Student: The target is the Peptidase S24 and S26 domain protein from Thermodesulfobium: MQRTGFPSPARNYEKLDLDFNKLLIDSPSSTFFFKTKRDYKELGLKNGDIIIVDRSKNPKKSVLSVVLLDGRLTIKDTSDIKPETEIFGKITYVIRKL

The starting antibody Fv, with VH and VL each numbered sequentially, is: VH: QVQLQQSGAEVKKPGESLKISCEASGYISEDDWIGWVRQMPGKGLEWMGIIDPGDSLTRYSPPFQGQVTITADRSITTAYLEWSSLKASDTAMYYCARREISSKKNKWDPWGQGTLVTVSS VL: DIQMTQSPDSLAVSLGERATINCESSQTLSVNPFGINPLAWYQQKPGQPPKLLISWTVELASGVPDRFSGSGSGTSFTLTISSLQAEDVAVYYCQQILNSPRTFGQGTRLEIK

Backbone model:
Amino acid sequence: MQRTGFPSPARNYEKLDLDFNKLLIDSPSSTFFFKTKRDYKELGLKNGDIIIVDRSKNPKKSVLSVVLLDGRLTIKDTSDIKPETEIFGKITYVIRKL
Amino acid sequence: QVQLQQSGAEVKKPGESLKISCEASGYISEDDWIGWVRQMPGKGLEWMGIIDPGDSLTRYSPPFQGQVTITADRSITTAYLEWSSLKASDTAMYYCARREISSKKNKWDPWGQGTLVTVSS
Amino acid sequence: DIQMTQSPDSLAVSLGERATINCESSQTLSVNPFGINPLAWYQQKPGQPPKLLISWTVELASGVPDRFSGSGSGTSFTLTISSLQAEDVAVYYCQQILNSPRTFGQGTRLEIK
């Protein structure tokens, strides 16, 4: 418990670097931004979410990735891909405006 | 390092059955898939389908669904491609390859050396 | 099906010289929103399985020498070997990965002049 007369909520937070490029982007030449146009309810994504994709990352099993399927980019869990599916890149962040 | 060894060349007549093999030397992860590719004489490559050797789940490319059967025997790390009734149009080179799903390049590596299947009367 | 047409069918290039192989698709391969092009290049030597050289038009596969490069967009694509080496003698195939079936070009045979 804080021992001052008015505890500060900021004591429970880590101060983050406010430079979003440094925070969100490891490799700028391989990073893409993608805005969803529908819900992906089983994946926990909502219409309008901003998806950050990094093509330099190796997706592991059971992560979200952007894939090429039936001539279109879409989002899949890597454990749920088909033999013809080509992985475009790993999703590293989801940004949701509340 | 994983190597894929395929069974030897086959000369068959139309209507005969055939089962060719792709044996992995070395450890294959439960996250690895084995796929089969057809190359008809003087033509490019065609993906036929893939199998997860861990649970024998198989997925076929549409032109090959119902035309061949892909199976695996995990105890000997071997995948198979089987025809119940060969046609002359099945004459081709057949390759197996491993898909490493965690690779950022969707890389099929290694490949087997190929099995030539000739179907003629 | 998307048809892939390569040119030339064969070419001979002197050691150390530039080799250029072209590939044309019957429809655009560009995929929105990024305008990316799922086009691969393979090398196949006699009696050997194919080897992936380039994916997504420009991305060199692991272990492939940097004398290989890819370019193009839409319907027109190019594989370039900047300085031909003896081990580069092979048949080269382009492949579209946009739609099933993932069709290949007819191949281009590259020889030393």

Tutor: Every structure and binding outcome here is a computed prediction, with no experimental measurement behind it.

Student: If we try VL P33V, what outcome for binding should we anticipate?

Tutor: A predicted decline, so the start remains our reference. The CDR-L1 proline grazes target F34 and L73. Valine rests more firmly on target F34, but nearby VL I36 loses target L73. Proline's rigidity may help position this loop.

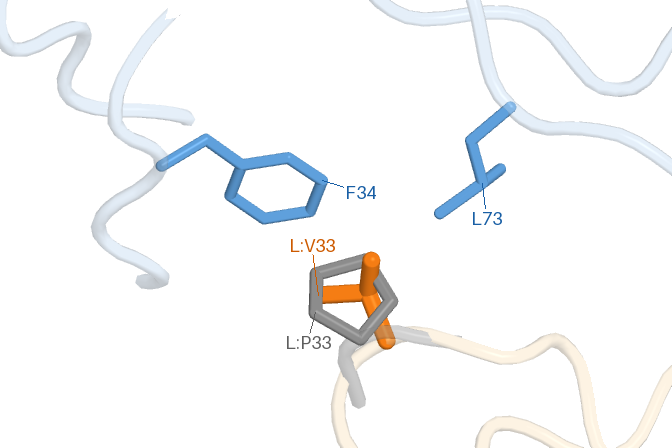
VL P33V beside target F34 and L73, with the old side chain gray, the new one orange and target residues blue. Only one of the repeated predictions is pictured each time, with dashes for its possible hydrogen bonds; only those that persist from model to model count as bonds in the text.

Student: With VL I97F, is binding tightened or loosened?

Tutor: Tightened, by the look of the prediction, and this becomes the reference. Both side chains in CDR-L3 lie against target E86, though the larger ring may fill the space better. Elsewhere, VH R99 gains a salt bridge to target E86 and VH W33 meets target K82, while VH N106 lets go of target I87.

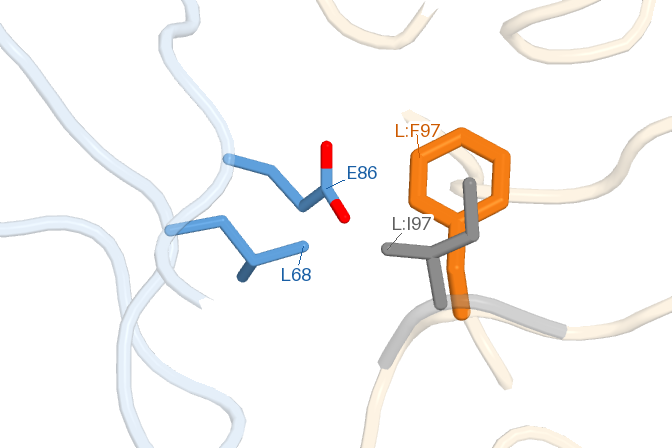
VL I97F with target L68 and E86.

Student: Is VL P38D enhancing, neutral or detrimental to affinity?

Tutor: Strongly detrimental in the model. The CDR-L1 proline sits against target L68, and with aspartate no reliable binding arrangement emerges. A charge beside that leucine is probably costly, and the loop may also miss proline's constraint.

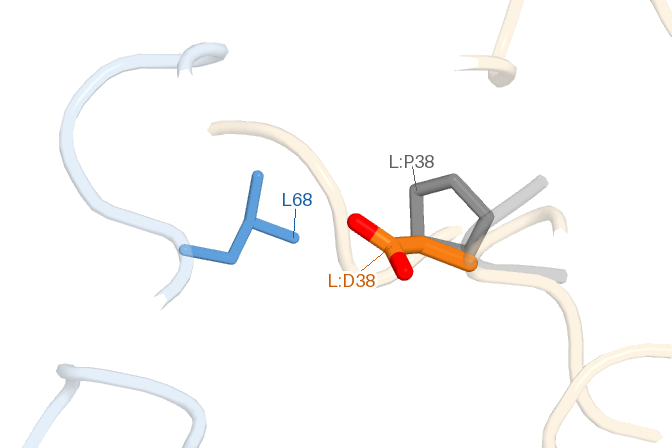
VL P38D laid onto the earlier pose, beside target L68.

Student: Would VH I101F, VL F34I and VL W56V together help or hurt?

Tutor: Hurt badly, the prediction says. In the reference, VH I101 contacts target I81, VL F34 nestles among target F32, F33, F34, L73 and F88, and VL W56 covers target L68 and F88. The variant cannot be placed with confidence. Removing two aromatics from a hydrophobic patch is a plausible cause, but no single substitution can be blamed.

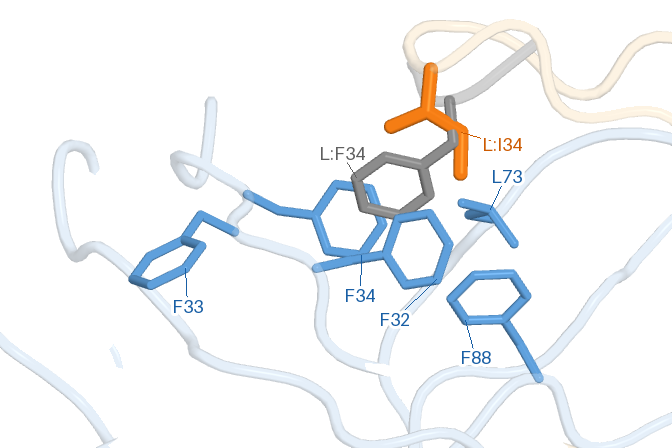
VL F34I with target F32, F33, F34, L73 and F88.

Student: What should we expect from VH S102D?

Tutor: Essentially no predicted change, so the reference stands. This CDR-H3 serine only brushes target N58 and P59. Aspartate leans on target K60 without forming a salt bridge, and the new contact may just offset the cost of shielding a charge from water.

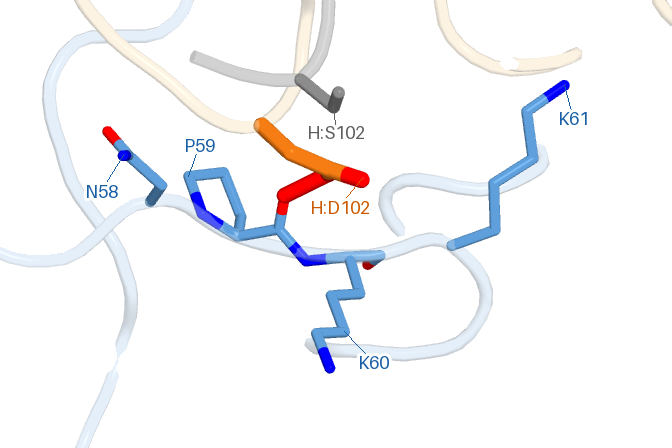
VH S102D with target N58, P59, K60 and K61.

Student: Does VL F34N tighten or loosen binding?

Tutor: It loosens it, as modelled. The phenylalanine at this CDR-L1 position engages target F32, F33, F34, L73 and F88, whereas asparagine just skims target F32. A small polar amide seems a poor replacement for a ring among so many nonpolar neighbors.

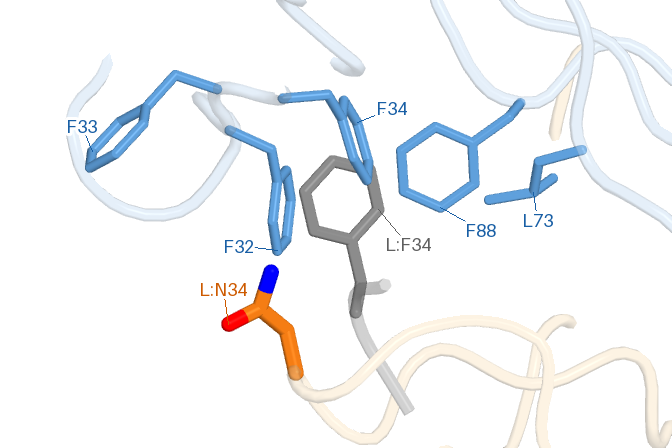
VL F34N with target F32, F33, F34, L73 and F88.

Student: How would you classify VL P33D, L98V and N99W together?

Tutor: As detrimental to predicted affinity. Aspartate gives up the proline's light touch on target L73. In CDR-L3, VL L98 and N99 both hydrogen-bond to the backbone of target G71. Both bonds vanish, with valine making only glancing contacts and tryptophan lying against target D70 and G71. VL F34 also loses target F33 and L73. These losses probably outweigh the new packing, though the substitutions cannot be judged separately.

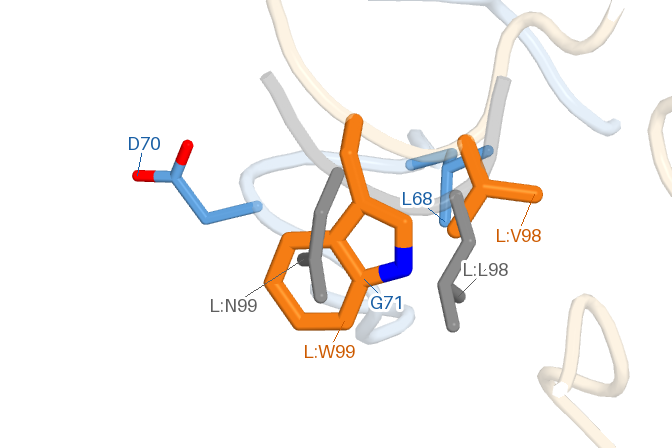
VL L98V and N99W with target L68, D70 and G71.

Student: Would VL I36W help or hurt the interaction?

Tutor: It is expected to hurt a great deal. The CDR-L1 isoleucine fits against target L73 and F88, while tryptophan keeps only the latter. The binder shifts, and VL F34 loses target F33. The indole is probably too bulky for this spot, despite its hydrophobic character.

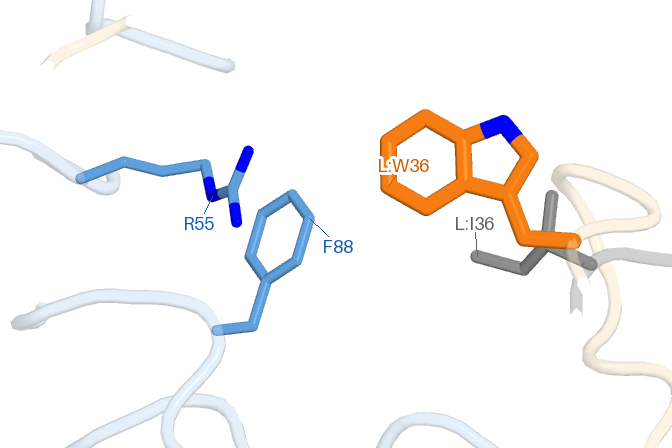
VL I36W with target R55 and F88, the old binder laid onto the new pose.

Student: If we try VH S102A, what happens to binding?

Tutor: The model shows a decline. Serine's faint contacts with target N58 and P59 disappear, and alanine finds no lasting partner. The binder repositions, with VH W33 trading target K82 and P83 for I87, and VH R99 losing its salt bridge to target E86. The local contacts do not explain why removing a hydroxyl moves so much.

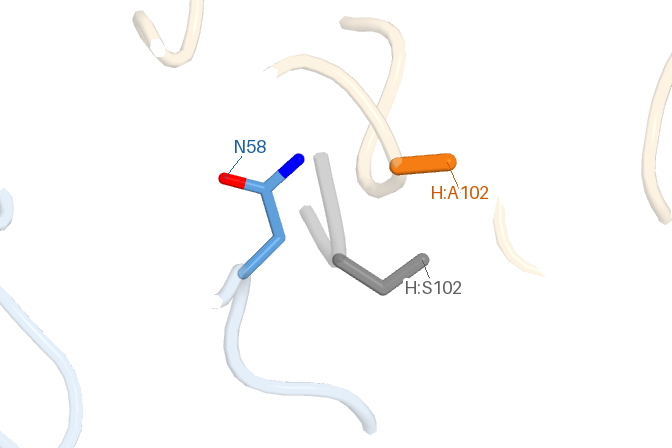
VH S102A with target N58, the old binder laid onto the new pose.

Student: With VH L57I, VH S103T and VL P38A, is binding tighter or looser?

Tutor: Looser, by prediction. VH position 57 loses its slight contact with target P83, VH position 103 swaps a graze of target N58 for one of S56, and VL position 38 now hardly reaches target L68. The pose moves, giving VH D31 a salt bridge to target K60 but loosening CDR-L1 from target F33 and L73. That fits a role for VL P38, without isolating it.

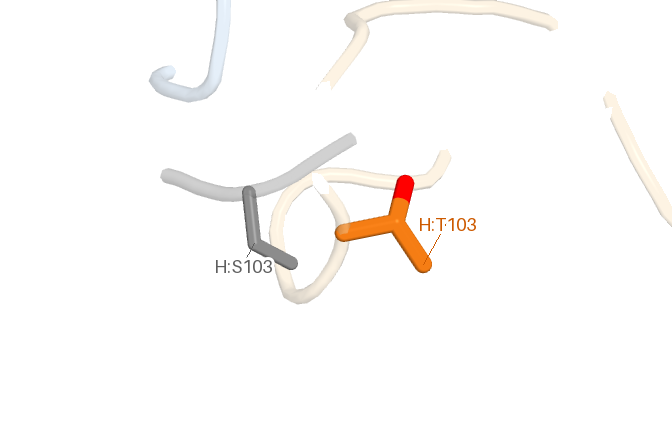
VH S103T, with the old binder laid onto the new pose and no target residue close enough to draw.

Student: Is VH R99G enhancing, neutral or detrimental?

Tutor: Detrimental, as computed. This CDR-H3 arginine forms a salt bridge with target E86 and a hydrogen bond to the backbone of target T85. Glycine makes neither, and a new contact between VH I101 and target I87 apparently cannot compensate. A positive charge seems to suit this acidic stretch.

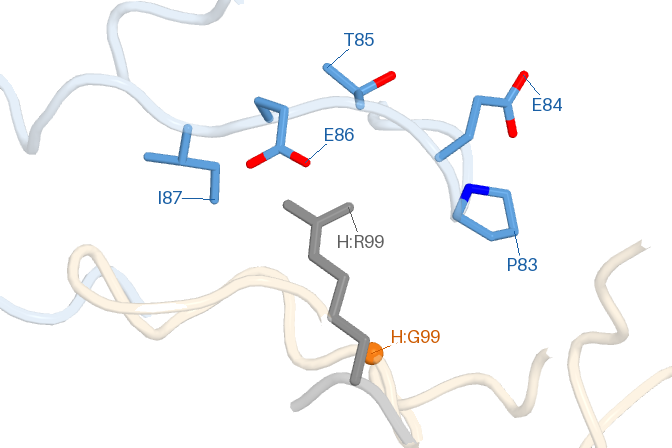
VH R99G with target P83, E84, T85, E86 and I87.

Student: Would combining VH W33I, I101L and S102Q help or hurt?

Tutor: Hurt, according to the model. VH W33 in CDR-H1 spans target I81, K82 and P83, while isoleucine retains only P83. Leucine at VH 101 moves from target I81 to P83, and glutamine at VH 102 settles on target I87. VL W56 also loses target L68. Uncovering target I81 may matter, but the individual effects are entangled.

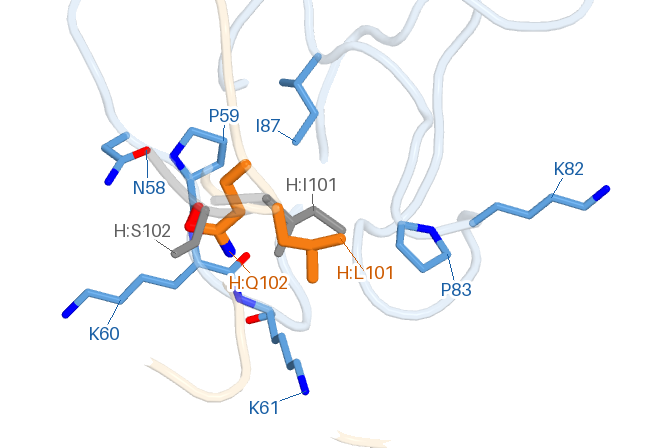
VH S102Q and I101L with target N58, P59, K60, K61, K82, P83 and I87.

Student: What outcome would you anticipate for VH I50R?

Tutor: A steep predicted decline. The CDR-H2 isoleucine lies against target P83 and E84. Arginine keeps contact with P83, hydrogen-bonds to its backbone and forms a salt bridge with E84, while VH W33 loses target K82. Those contacts look attractive and do not explain the drop. Perhaps burying a long charged side chain costs more than they return.

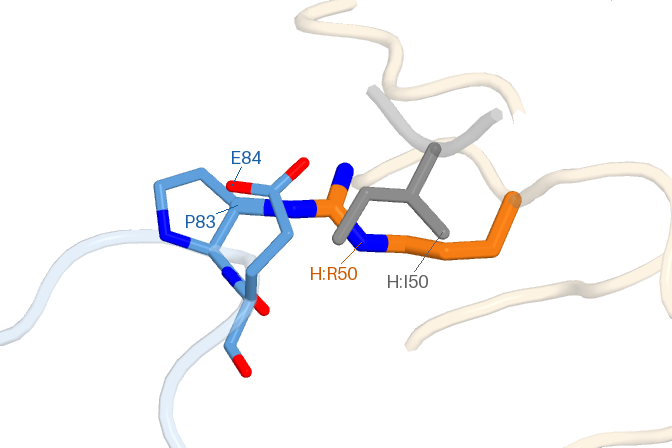
VH I50R with target P83 and E84.

Student: And does VH I50D tighten or loosen binding?

Tutor: It loosens it sharply in the prediction. Aspartate scarcely reaches target P83 and loses E84, which its charge may repel, although VH R59 now leans on target P83. Since both charges fare badly, this position probably favors nonpolar packing.

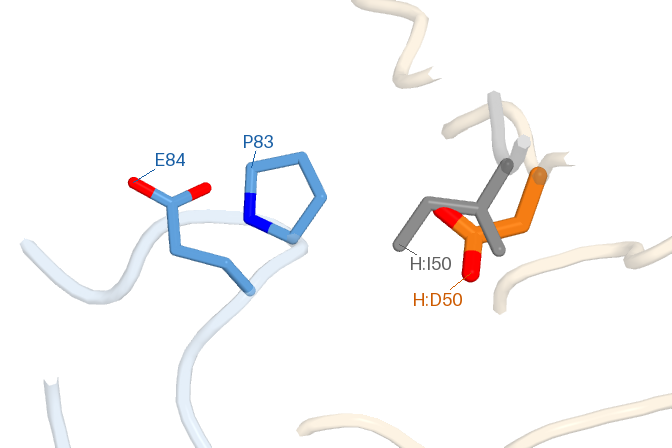
VH I50D with target P83 and E84.

Student: How would you classify the effect of VH S102Y?

Tutor: Enhancing, as modelled, and it becomes the reference. Where serine brushes target N58 and P59, tyrosine lies against target K60, K61 and T78. VH K104 also gains a backbone hydrogen bond with target N58. A broad ring can rest along the nonpolar stems of lysines, which may explain a gain that aspartate and alanine do not deliver.

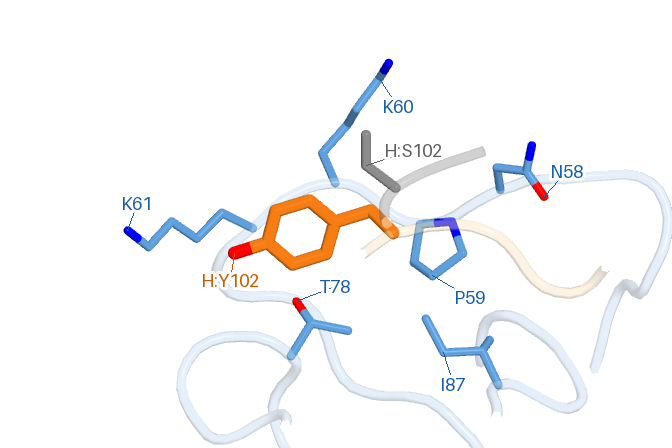
VH S102Y with target N58, P59, K60, K61, T78 and I87.

Student: Would VH R99K, S103D and N106G together help or hurt?

Tutor: They are predicted to help, and all three enter the reference. Lysine preserves the salt bridge to target E86. Aspartate turns a passing contact with target N58 into a hydrogen bond, while glycine largely withdraws from target E86. VH D31 gains a salt bridge to target K61, though VH K104 loses its hold on target I87 and the R55 backbone, and VH R59 comes close to like-charged target K82. The new polar bonds may account for the gain, but the credit belongs to the set.

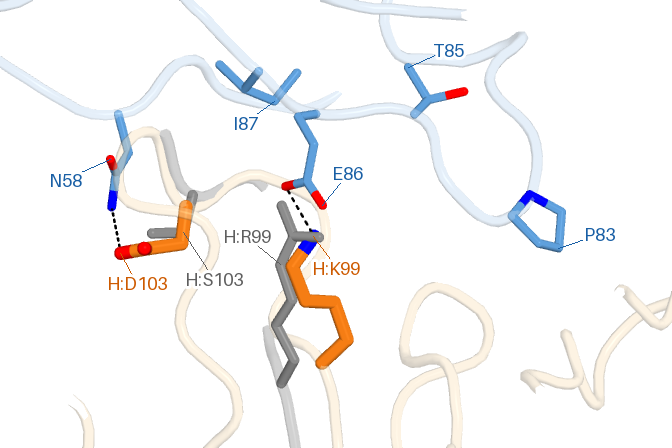
VH R99K and S103D with target N58, P83, T85, E86 and I87.

Student: Which design is best overall?

Tutor: That last reference, carrying VL I97F with VH R99K, S102Y, S103D and N106G. Its interface is modelled with confidence, and it is predicted to bind far better than the start.

Its sequence is: VH: QVQLQQSGAEVKKPGESLKISCEASGYISEDDWIGWVRQMPGKGLEWMGIIDPGDSLTRYSPPFQGQVTITADRSITTAYLEWSSLKASDTAMYYCARKEIYDKKGKWDPWGQGTLVTVSS VL: DIQMTQSPDSLAVSLGERATINCESSQTLSVNPFGINPLAWYQQKPGQPPKLLISWTVELASGVPDRFSGSGSGTSFTLTISSLQAEDVAVYYCQQFLNSPRTFGQGTRLEIK

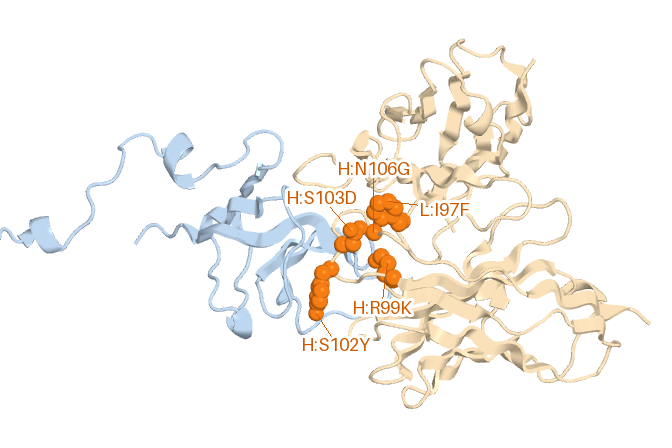
The whole final complex, with the target pale blue, the binder pale orange and side chains that differ from the start as orange spheres.

Student: So what does this target want from a binder?

Tutor: The predictions favor a well-fitted hydrophobic surface over the target's strand residues F32, F33, F34, L68, L73 and F88. That means an aromatic ring at VL 34, a moderately sized isoleucine at VL 36, and prolines at VL 33 and 38. VL V31 and W56 complete this patch and VL L98 and N99 hydrogen-bond to target G71, though none of those four is tested alone.

Around the target's loop from I81 to T85 and the adjoining E86, they favor nonpolar packing from VH I50, phenylalanine at VL 97 and a positive side chain at VH 99, with VH W33 and I101 covering target I81. Near target K61 and T78, they favor tyrosine at VH 102, and the best design adds a hydrogen bond from VH D103 to target N58.

They disfavor charges at VH 50, aspartate at VL 38, extra bulk at VL 36, a small polar residue at VL 34, and trimming VH 99 to glycine or VH 102 to alanine. Even a new salt bridge can come with weaker predicted binding when it replaces a nonpolar fit.